Client: The target is an FHIPEP family protein from Escherichia coli, possibly a single domain of it. Its sequence is: MKYPDLLKEILRYITVQRISEVIQRLILERISVRNMRLVMEALALWSPREKDIITLVEHVRGALGRYICHKFSYSGEIKAIVISPEIEDRIRDGVRPTAGGTFLNLDASEAEMILDNFKLALSGINIPIKDIILLGSVDIRRFIKKLIESSYRDLEVLSYGELTENVPVNILKTI

The starting design is a 71-residue minibinder: MKFDDLGLDFSGELTDDDLRAMARELLKESPSKESAENFVKIMKNPKAGPKNVIRLVELQLELEDEEERRR

Computed backbone of the complex, before any changes:
């Protein structure tokens, strides 16, 4: 950080309300903000370019990748179920922009089909759900989490943008 | 200690000591779900929430600067 008052500089580009919303969304997904300087530096970098709050949060998560990878590492690696491009495209096709924001709108049969694929993949794995993550593309990570959260509350979703080179990824299955 | 055990006033501006206590609980590597939800309730307060967030950020940045200088 080059400024004597990092927070004062950031407030040129982003409101207090938006800083609050970013921090709230991180904490709600149980991502620590204990390295506050890193969070604020990411906000300074991305706030001029990104006005959508949800996308801004994804960039901040990317900046926190080292800490996120450490949190979800067990026995020195991230144990991941990868989501196939075909399933990701189906989820992506269900994403709807509206005046009130962007949300996931899949019909019930398609949502059930996708959830059945998650269920099948998990049934073949002898590792506790809390020790596994789903791995998907940055643009749909939050929608994947939204899709599964009612059925798999403890199953976390990471994006490729949050992975770091110093934590190996063990791919358990692709769905 | 859970966040809700601190007796914090969800409707008002928090003192620096309140914010430091909240930070110790919430800024752990893995905050509890209950603490995370209570944090969100406090920070959504339209009058005091933004001020509490900014003061929390200031206090944490000061702490991080102090820790860096000691190294």
């Amino acid at each position: 950080m080059k400024y004597p008052d990092l927070l004062k500089e950031i407030l040129r580009y982003i409101t207090v309300q938006r800083i609050s919303e970013v921090i709230q969304r991180l904490i709600l997904e149980r991502i620590s903000v204990r390295n506050m300087r890193l969070v604020m530096e990411a906000l300074a970098l991305w706030s001029p370019r990104e006005k959508d709050i949800i996308t801004l949060v994804e960039h901040v998560r990317g900046a926190l990748g080292r800490y996120i990878c450490h949190k979800f590492s067990y026995s020195g690696e991230i144990k991941a179920i990868v989501i196939s491009p075909e399933i990701e495209d189906r989820i992506r096709d269900g994403v709807r922009p509206t005046a009130g924001g962007t949300f996931l709108n899949l019909d019930a049969s398609e949502a059930e089909m996708i959830l059945d694929n998650f269920k099948l993949a998990l049934s073949g794995i002898n590792i506790p759900i809390k020790d596994i993550i789903l791995l998907g593309s940055v643009d749909i990570r939050r929608f994947i989490k939204k899709l599964i959260e009612s059925s798999y509350r403890d199953l976390e979703v990471l994006s490729y943008g949050e992975l770091t080179e110093n934590v190996p990824v063990n791919i358990l299955k692709t769905i | 200690m859970k966040f809700d055990d601190l007796g914090l006033d969800f409707s008002g501006e928090l003192t620096d000591d309140d914010l430091r206590a909240m930070a110790r609980e919430l800024l752990k590597e893995s905050p509890s779900k209950e603490s995370a939800e209570n944090f969100v309730k406090i920070m959504k307060n339209p009058k005091a929430g933004p001020k509490n967030v900014i003061r929390l950020v200031e206090l944490q940045l000061e702490l991080e600067d102090e820790e860096e200088r000691r190294r």

What does the site look like?

Consultant: The target's helices present hydrophobic side chains, including Leu7, Val16, Ile19, Ile23, Ile27, Met36 and Met40, beside a largely polar loop running from Arg30 to Asn35. All structures and outcomes here are computed predictions, with nothing measured in a lab. Each variant is compared with the parent sequence, meaning the best design so far.

Client: Should the K44S, V57W variant bind worse than the parent sequence?

Consultant: Yes, it is predicted to bind worse. Val57, in the binder's third helix, rests against target Met36 and Met40. Tryptophan also reaches target Leu7 and Ile19, but binder Glu58, Leu61 and Glu64 each lose a contact, so the large ring may displace its helix despite new polar contacts elsewhere. Binder position 44, in the second helix, only grazes target Gln24 as either lysine or serine.

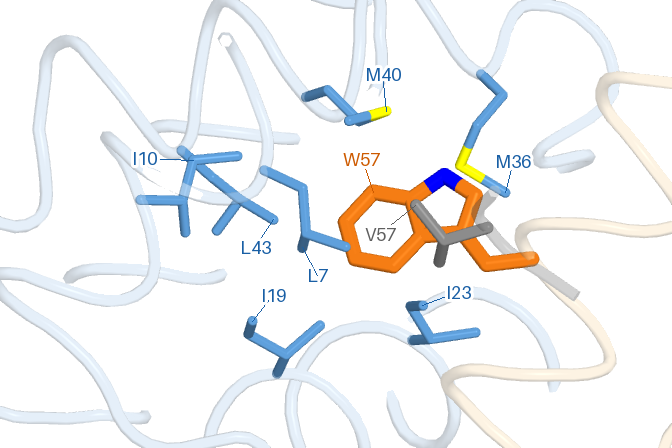
V57W near target Leu7, Ile19, Met36 and Met40, with the old side chain gray, the new one orange and target residues blue. In every panel, a dashed line is a polar contact in that particular model; the text counts only contacts that most of the models share.

Client: Pick the word for binding with P50E and V57L: stronger or weaker?

Consultant: Neither; the prediction is about equal, so the parent sequence stays. Binder Leu57 keeps valine's contacts with target Met36 and Met40 and adds Leu7, suggesting room for a slightly larger aliphatic group. Earlier in the third helix, binder position 50 lies against target Val16 as either proline or glutamate.

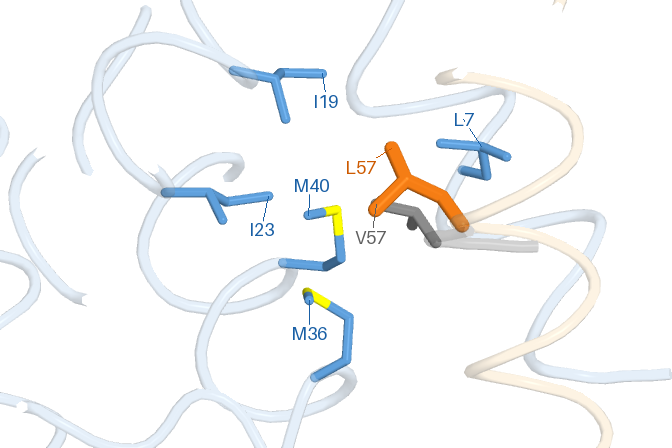
V57L beside target Leu7, Met36 and Met40.

Client: Tell me whether S30D with V53L affects binding.

Consultant: It seems to: predicted binding improves, and both replacements enter the parent sequence. In the binder's loop, Ser30 hardly reaches target Lys71, whereas aspartate forms salt bridges with target Arg30 and Lys71. In the third helix, Val53 meets target Ser20, and the longer leucine adds Ile19. Charge pairing, extra hydrophobic burial or both could be responsible.

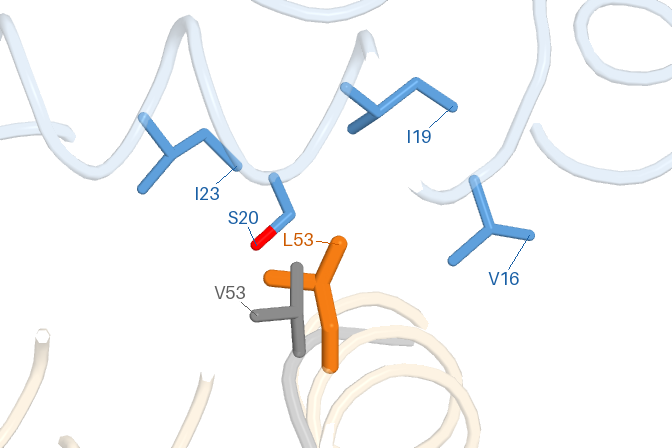
V53L among target Val16, Ile19, Ser20 and Ile23.

Client: Do E29R and E58R make this a weaker binder?

Consultant: Yes, far weaker by prediction, with no reliable placement on the target. In the parent sequence, loop residue Glu29 forms a salt bridge with target Arg34 and backbone hydrogen bonds to Tyr67 and Lys71. Arginine would put like charges together there, a plausible cause. Binder Glu58 only brushes target Leu7, though its replacement may also contribute.

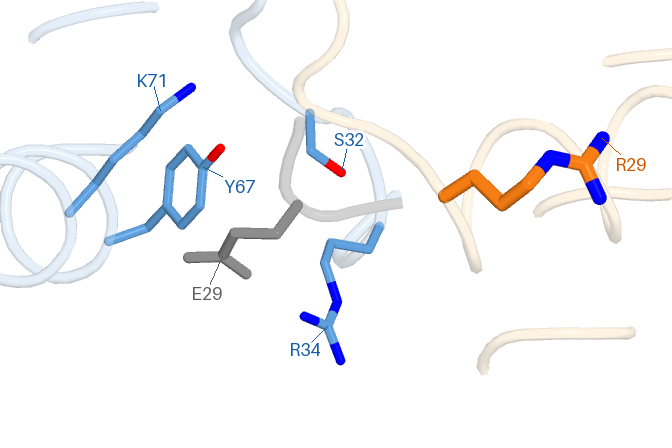
E29R laid onto the earlier design's pose, near target Arg34, Tyr67 and Lys71.

Client: Would V57A with R69E be a step backward?

Consultant: Yes, modelled binding worsens greatly, and no dependable complex emerges. Binder Val57 sits against target Leu7, Met36 and Met40, and alanine probably leaves that hydrophobic patch underfilled. Binder Arg69, late in the third helix, has no consistent target contact, but reversing its charge could matter indirectly.

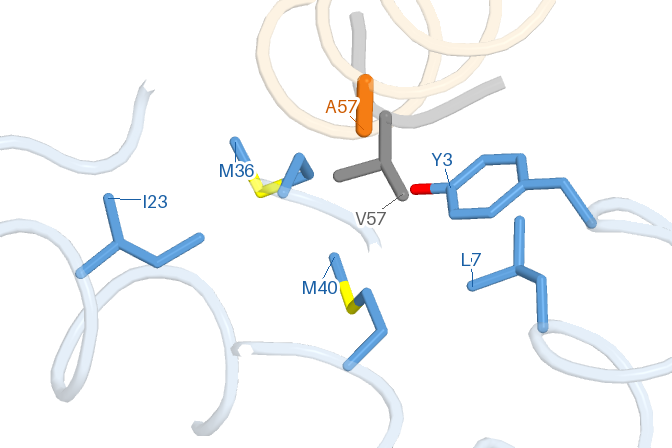
V57A with target Leu7, Met36 and Met40.

Client: Should we expect the F39W, Q60F variant to bind worse than the parent sequence?

Consultant: Yes, the prediction is much worse. In the binder's third helix, Gln60 hydrogen-bonds to the backbone of target Arg34 and touches Met36. Phenylalanine touches target Val33 and Met36 but cannot make that bond. In the second helix, Trp39 keeps phenylalanine's contacts with target Ile23 and Ile27 but loses Gln24. Binder Leu27 also loses its hold on target Ser32 and Val33, so either bulky replacement may disturb the fit.

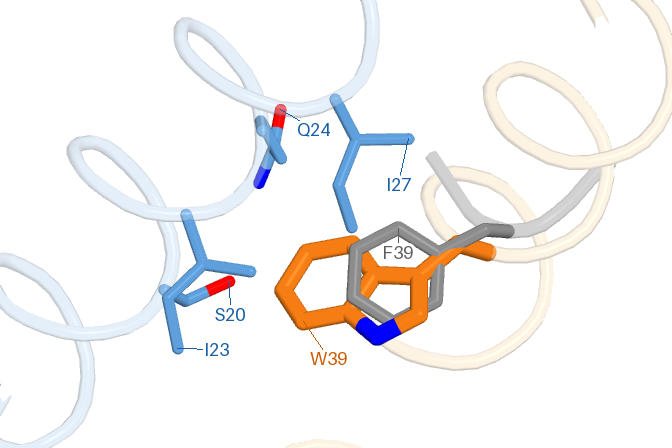
F39W beside target Ile23, Gln24 and Ile27.

Client: Stronger or weaker with P31A and L53Y?

Consultant: Much weaker, as computed, with no trustworthy bound arrangement. Binder Leu53 fits against target Ile19 and Ser20, where tyrosine may be too large. Binder Pro31 leans on target Arg30, and alanine could loosen the loop that proline stiffens. The two effects cannot be separated here.

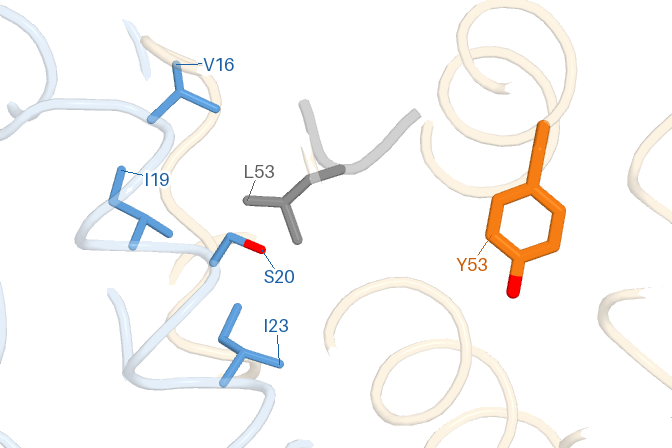
L53Y laid onto the earlier design's pose, near target Val16, Ile19 and Ser20.

Client: Does D30L with A36E affect binding?

Consultant: It doesn't appear to in the prediction, and neither replacement is kept. Binder Leu30 gives up aspartate's salt bridges to target Arg30 and Lys71. In the second helix, Ala36 touches target Ile27 and Leu28, while glutamate keeps Ile27 and makes its own salt bridge to Arg30. One charge pairing may compensate for the other.

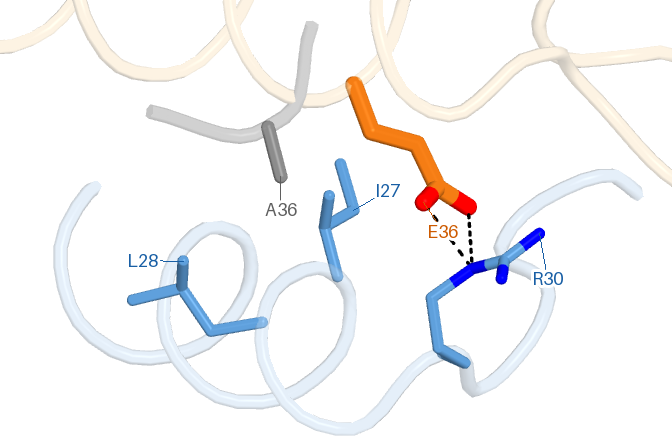
A36E next to target Ile27, Leu28 and Arg30.

Client: I wonder whether L26Q and E64D make a weaker binder.

Consultant: Yes, a far weaker one is predicted. Glu64, in the binder's third helix, lies against target Asn35 and Met36 and hydrogen-bonds to the backbone of Met36 and Arg37. Aspartate has the same charge but is one carbon shorter and makes no lasting contact, which suggests that reach matters. In the first helix, Leu26 only skims target Ile27 and Ser32, while Gln26 gains a backbone hydrogen bond to Ser32.

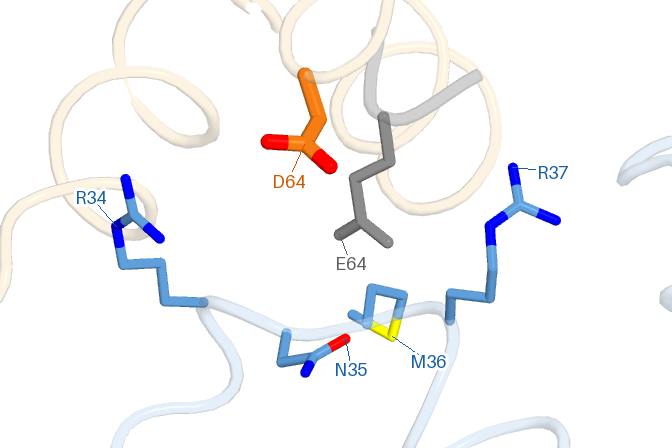
E64D beside target Asn35, Met36 and Arg37.

Client: Would L27Q with E64M set the binder back?

Consultant: Yes, predicted binding worsens. Binder Met64 is long enough to touch target Asn35, Met36 and Arg37, but it lacks glutamate's hydrogen bonds to their backbone, so length alone seems insufficient. In the first helix, Gln27 stays against target Arg34 and bonds to its backbone, while losing leucine's contacts with Ser32 and Val33. Binder Gln60 also loses its bond to target Arg34.

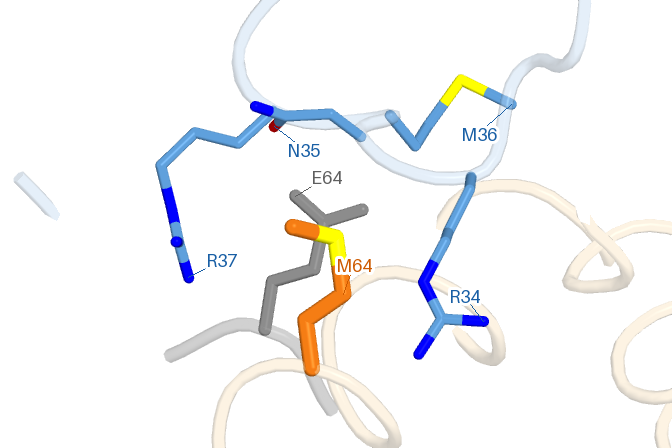
E64M with target Arg34, Asn35, Met36 and Arg37.

Client: Should the L27M, V40R variant bind worse than the parent sequence?

Consultant: No, it is expected to bind better, and both replacements carry forward. Binder Met27 retains only leucine's contact with target Arg34. In the second helix, Arg40 keeps valine's contact with target Gln24 but loses Leu28. Nearby, binder Leu26 now meets target Val33, and binder Pro31 meets target Ile27 and Ile31, while some hydrogen bonds disappear. The loop may settle more snugly, but the contacts don't clearly explain the gain.

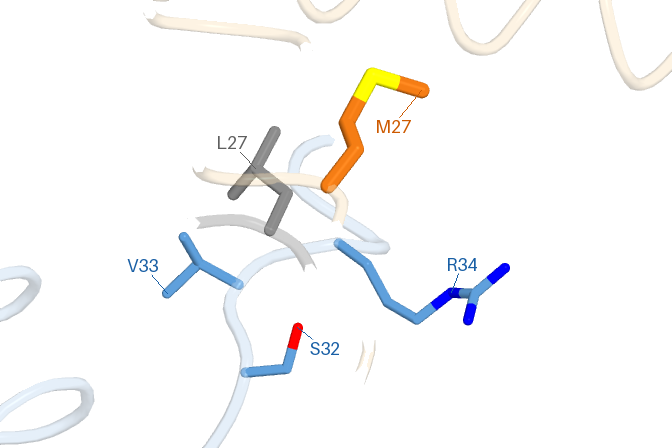
L27M alongside target Ser32, Val33 and Arg34.

Client: Which word fits P50V with E64Q: stronger or weaker?

Consultant: Neither; computed binding is about equal, and the parent sequence is unchanged. Binder Gln64 preserves glutamate's bonds to the backbone of target Met36 and Arg37 and adds one to Asn35. This suggests that the position needs length and a hydrogen-bonding tip more than a charge. Binder Val50 touches target Val16, as proline does.

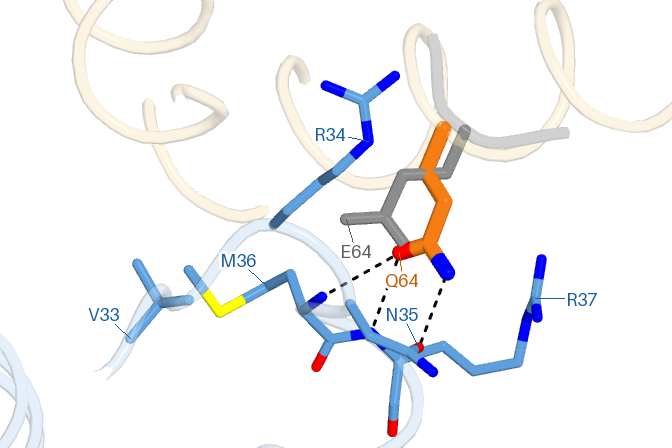
E64Q near target Asn35, Met36 and Arg37.

Client: Tell me whether E64Q affects binding when paired with F39L.

Consultant: The pair seems to: modelled binding improves, and both join the parent sequence. Binder Gln64 again bonds to target Asn35 and the backbone of Met36 and Arg37. Binder Leu39 keeps target Ile23 and Gln24 but gives up phenylalanine's contacts with Ser20 and Ile27. Binder Leu26 and Ala36 gain packing, perhaps because leucine allows a closer fit, while binder Glu29 and Asp30 each lose a salt bridge. The even result with P50V points toward F39L, but neither replacement appears alone.

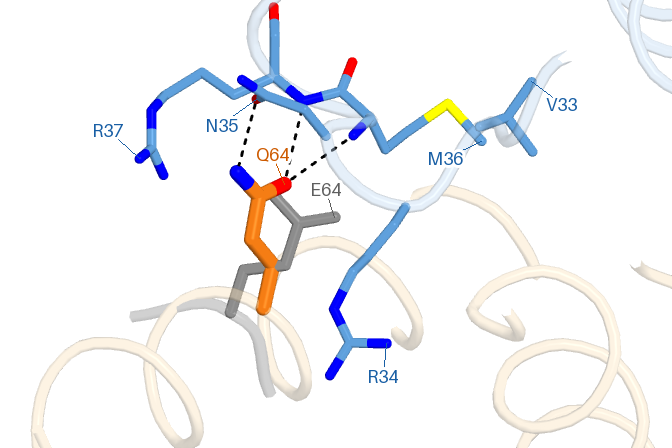
E64Q amid target Val33, Arg34, Asn35, Met36 and Arg37.

Client: Might P50L and D65F make this a weaker binder?

Consultant: Yes, weaker in the prediction. Asp65, in the binder's third helix, hydrogen-bonds to target Tyr3 and forms a salt bridge with Arg37. Phenylalanine still touches Tyr3 but makes neither polar interaction, and binder Gln64 loses its packing against target Arg37. That is the likelier cause, since binder Leu50 keeps proline's contact with target Val16.

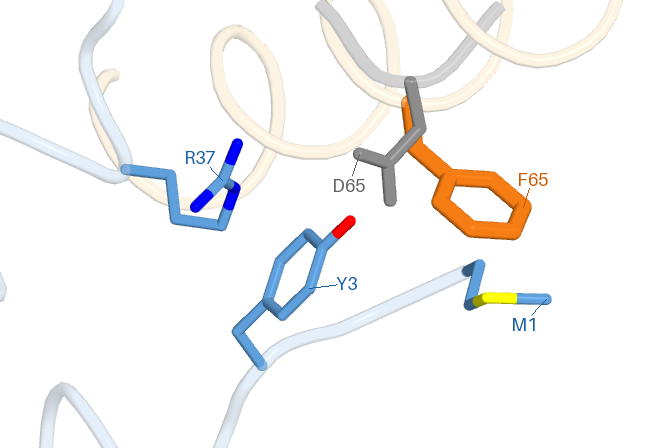
D65F beside target Met1, Tyr3 and Arg37.

Client: Would V57E with E62R be a step backward?

Consultant: Yes, predicted binding worsens sharply, leaving no credible docked structure. Binder Glu57 would bring a charge into the patch of target Leu7, Met36 and Met40 that valine covers, which is probably costly. Binder Glu62, on the same helix, lies against target Tyr3, and arginine could disturb that too.

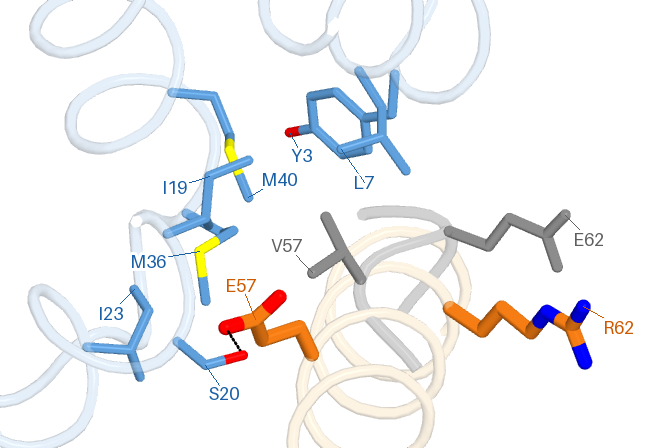
V57E and E62R with target Tyr3, Leu7, Met36 and Met40.

Client: Which design comes out best overall?

Consultant: The one carrying L27M, S30D, F39L, V40R, V53L and E64Q. It is predicted to bind far better than the start, with a confidently modelled interface. Its sequence is: MKFDDLGLDFSGELTDDDLRAMARELMKEDPSKESAENLRKIMKNPKAGPKNLIRLVELQLELQDEEERRR

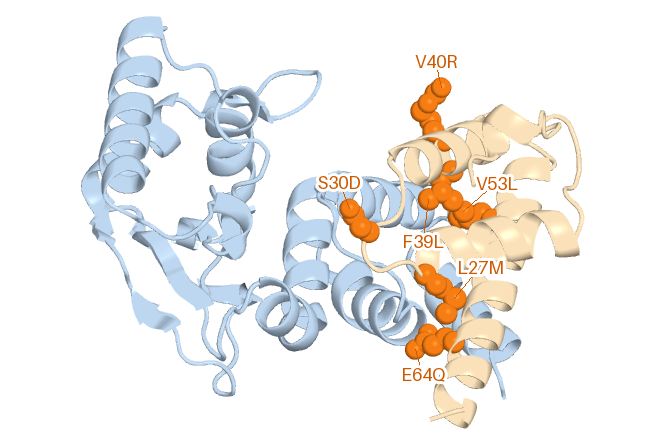
The whole final complex, with the target pale blue, the binder pale orange and side chains that differ from the start as orange spheres.

Client: What does this target want from a binder?

Consultant: The replacements come in pairs, so each positional preference is an inference. The predictions favor a third helix with medium-sized aliphatic side chains: Leu53 against target Val16, Ile19 and Ser20, and valine or leucine at 57 against target Leu7, Met36 and Met40. Further along, they favor polar groups: Gln60 at the target loop's backbone, glutamate or glutamine at 64 for the backbone of target Met36 and Arg37, and Asp65 for target Tyr3 and Arg37.

Elsewhere, they favor binder Leu39 against target Ile23 and Gln24, and binder Met27 against target Arg34. An acidic group near target Arg30 may help, although binder Asp30's salt bridges do not persist in the final interface. Binder position 50 seems tolerant.

On the binder, the predictions argue against a tiny, very bulky or charged residue at 57, aromatic rings at 53, 60 or 65, arginine at 29, and a shortened or nonpolar side chain at 64.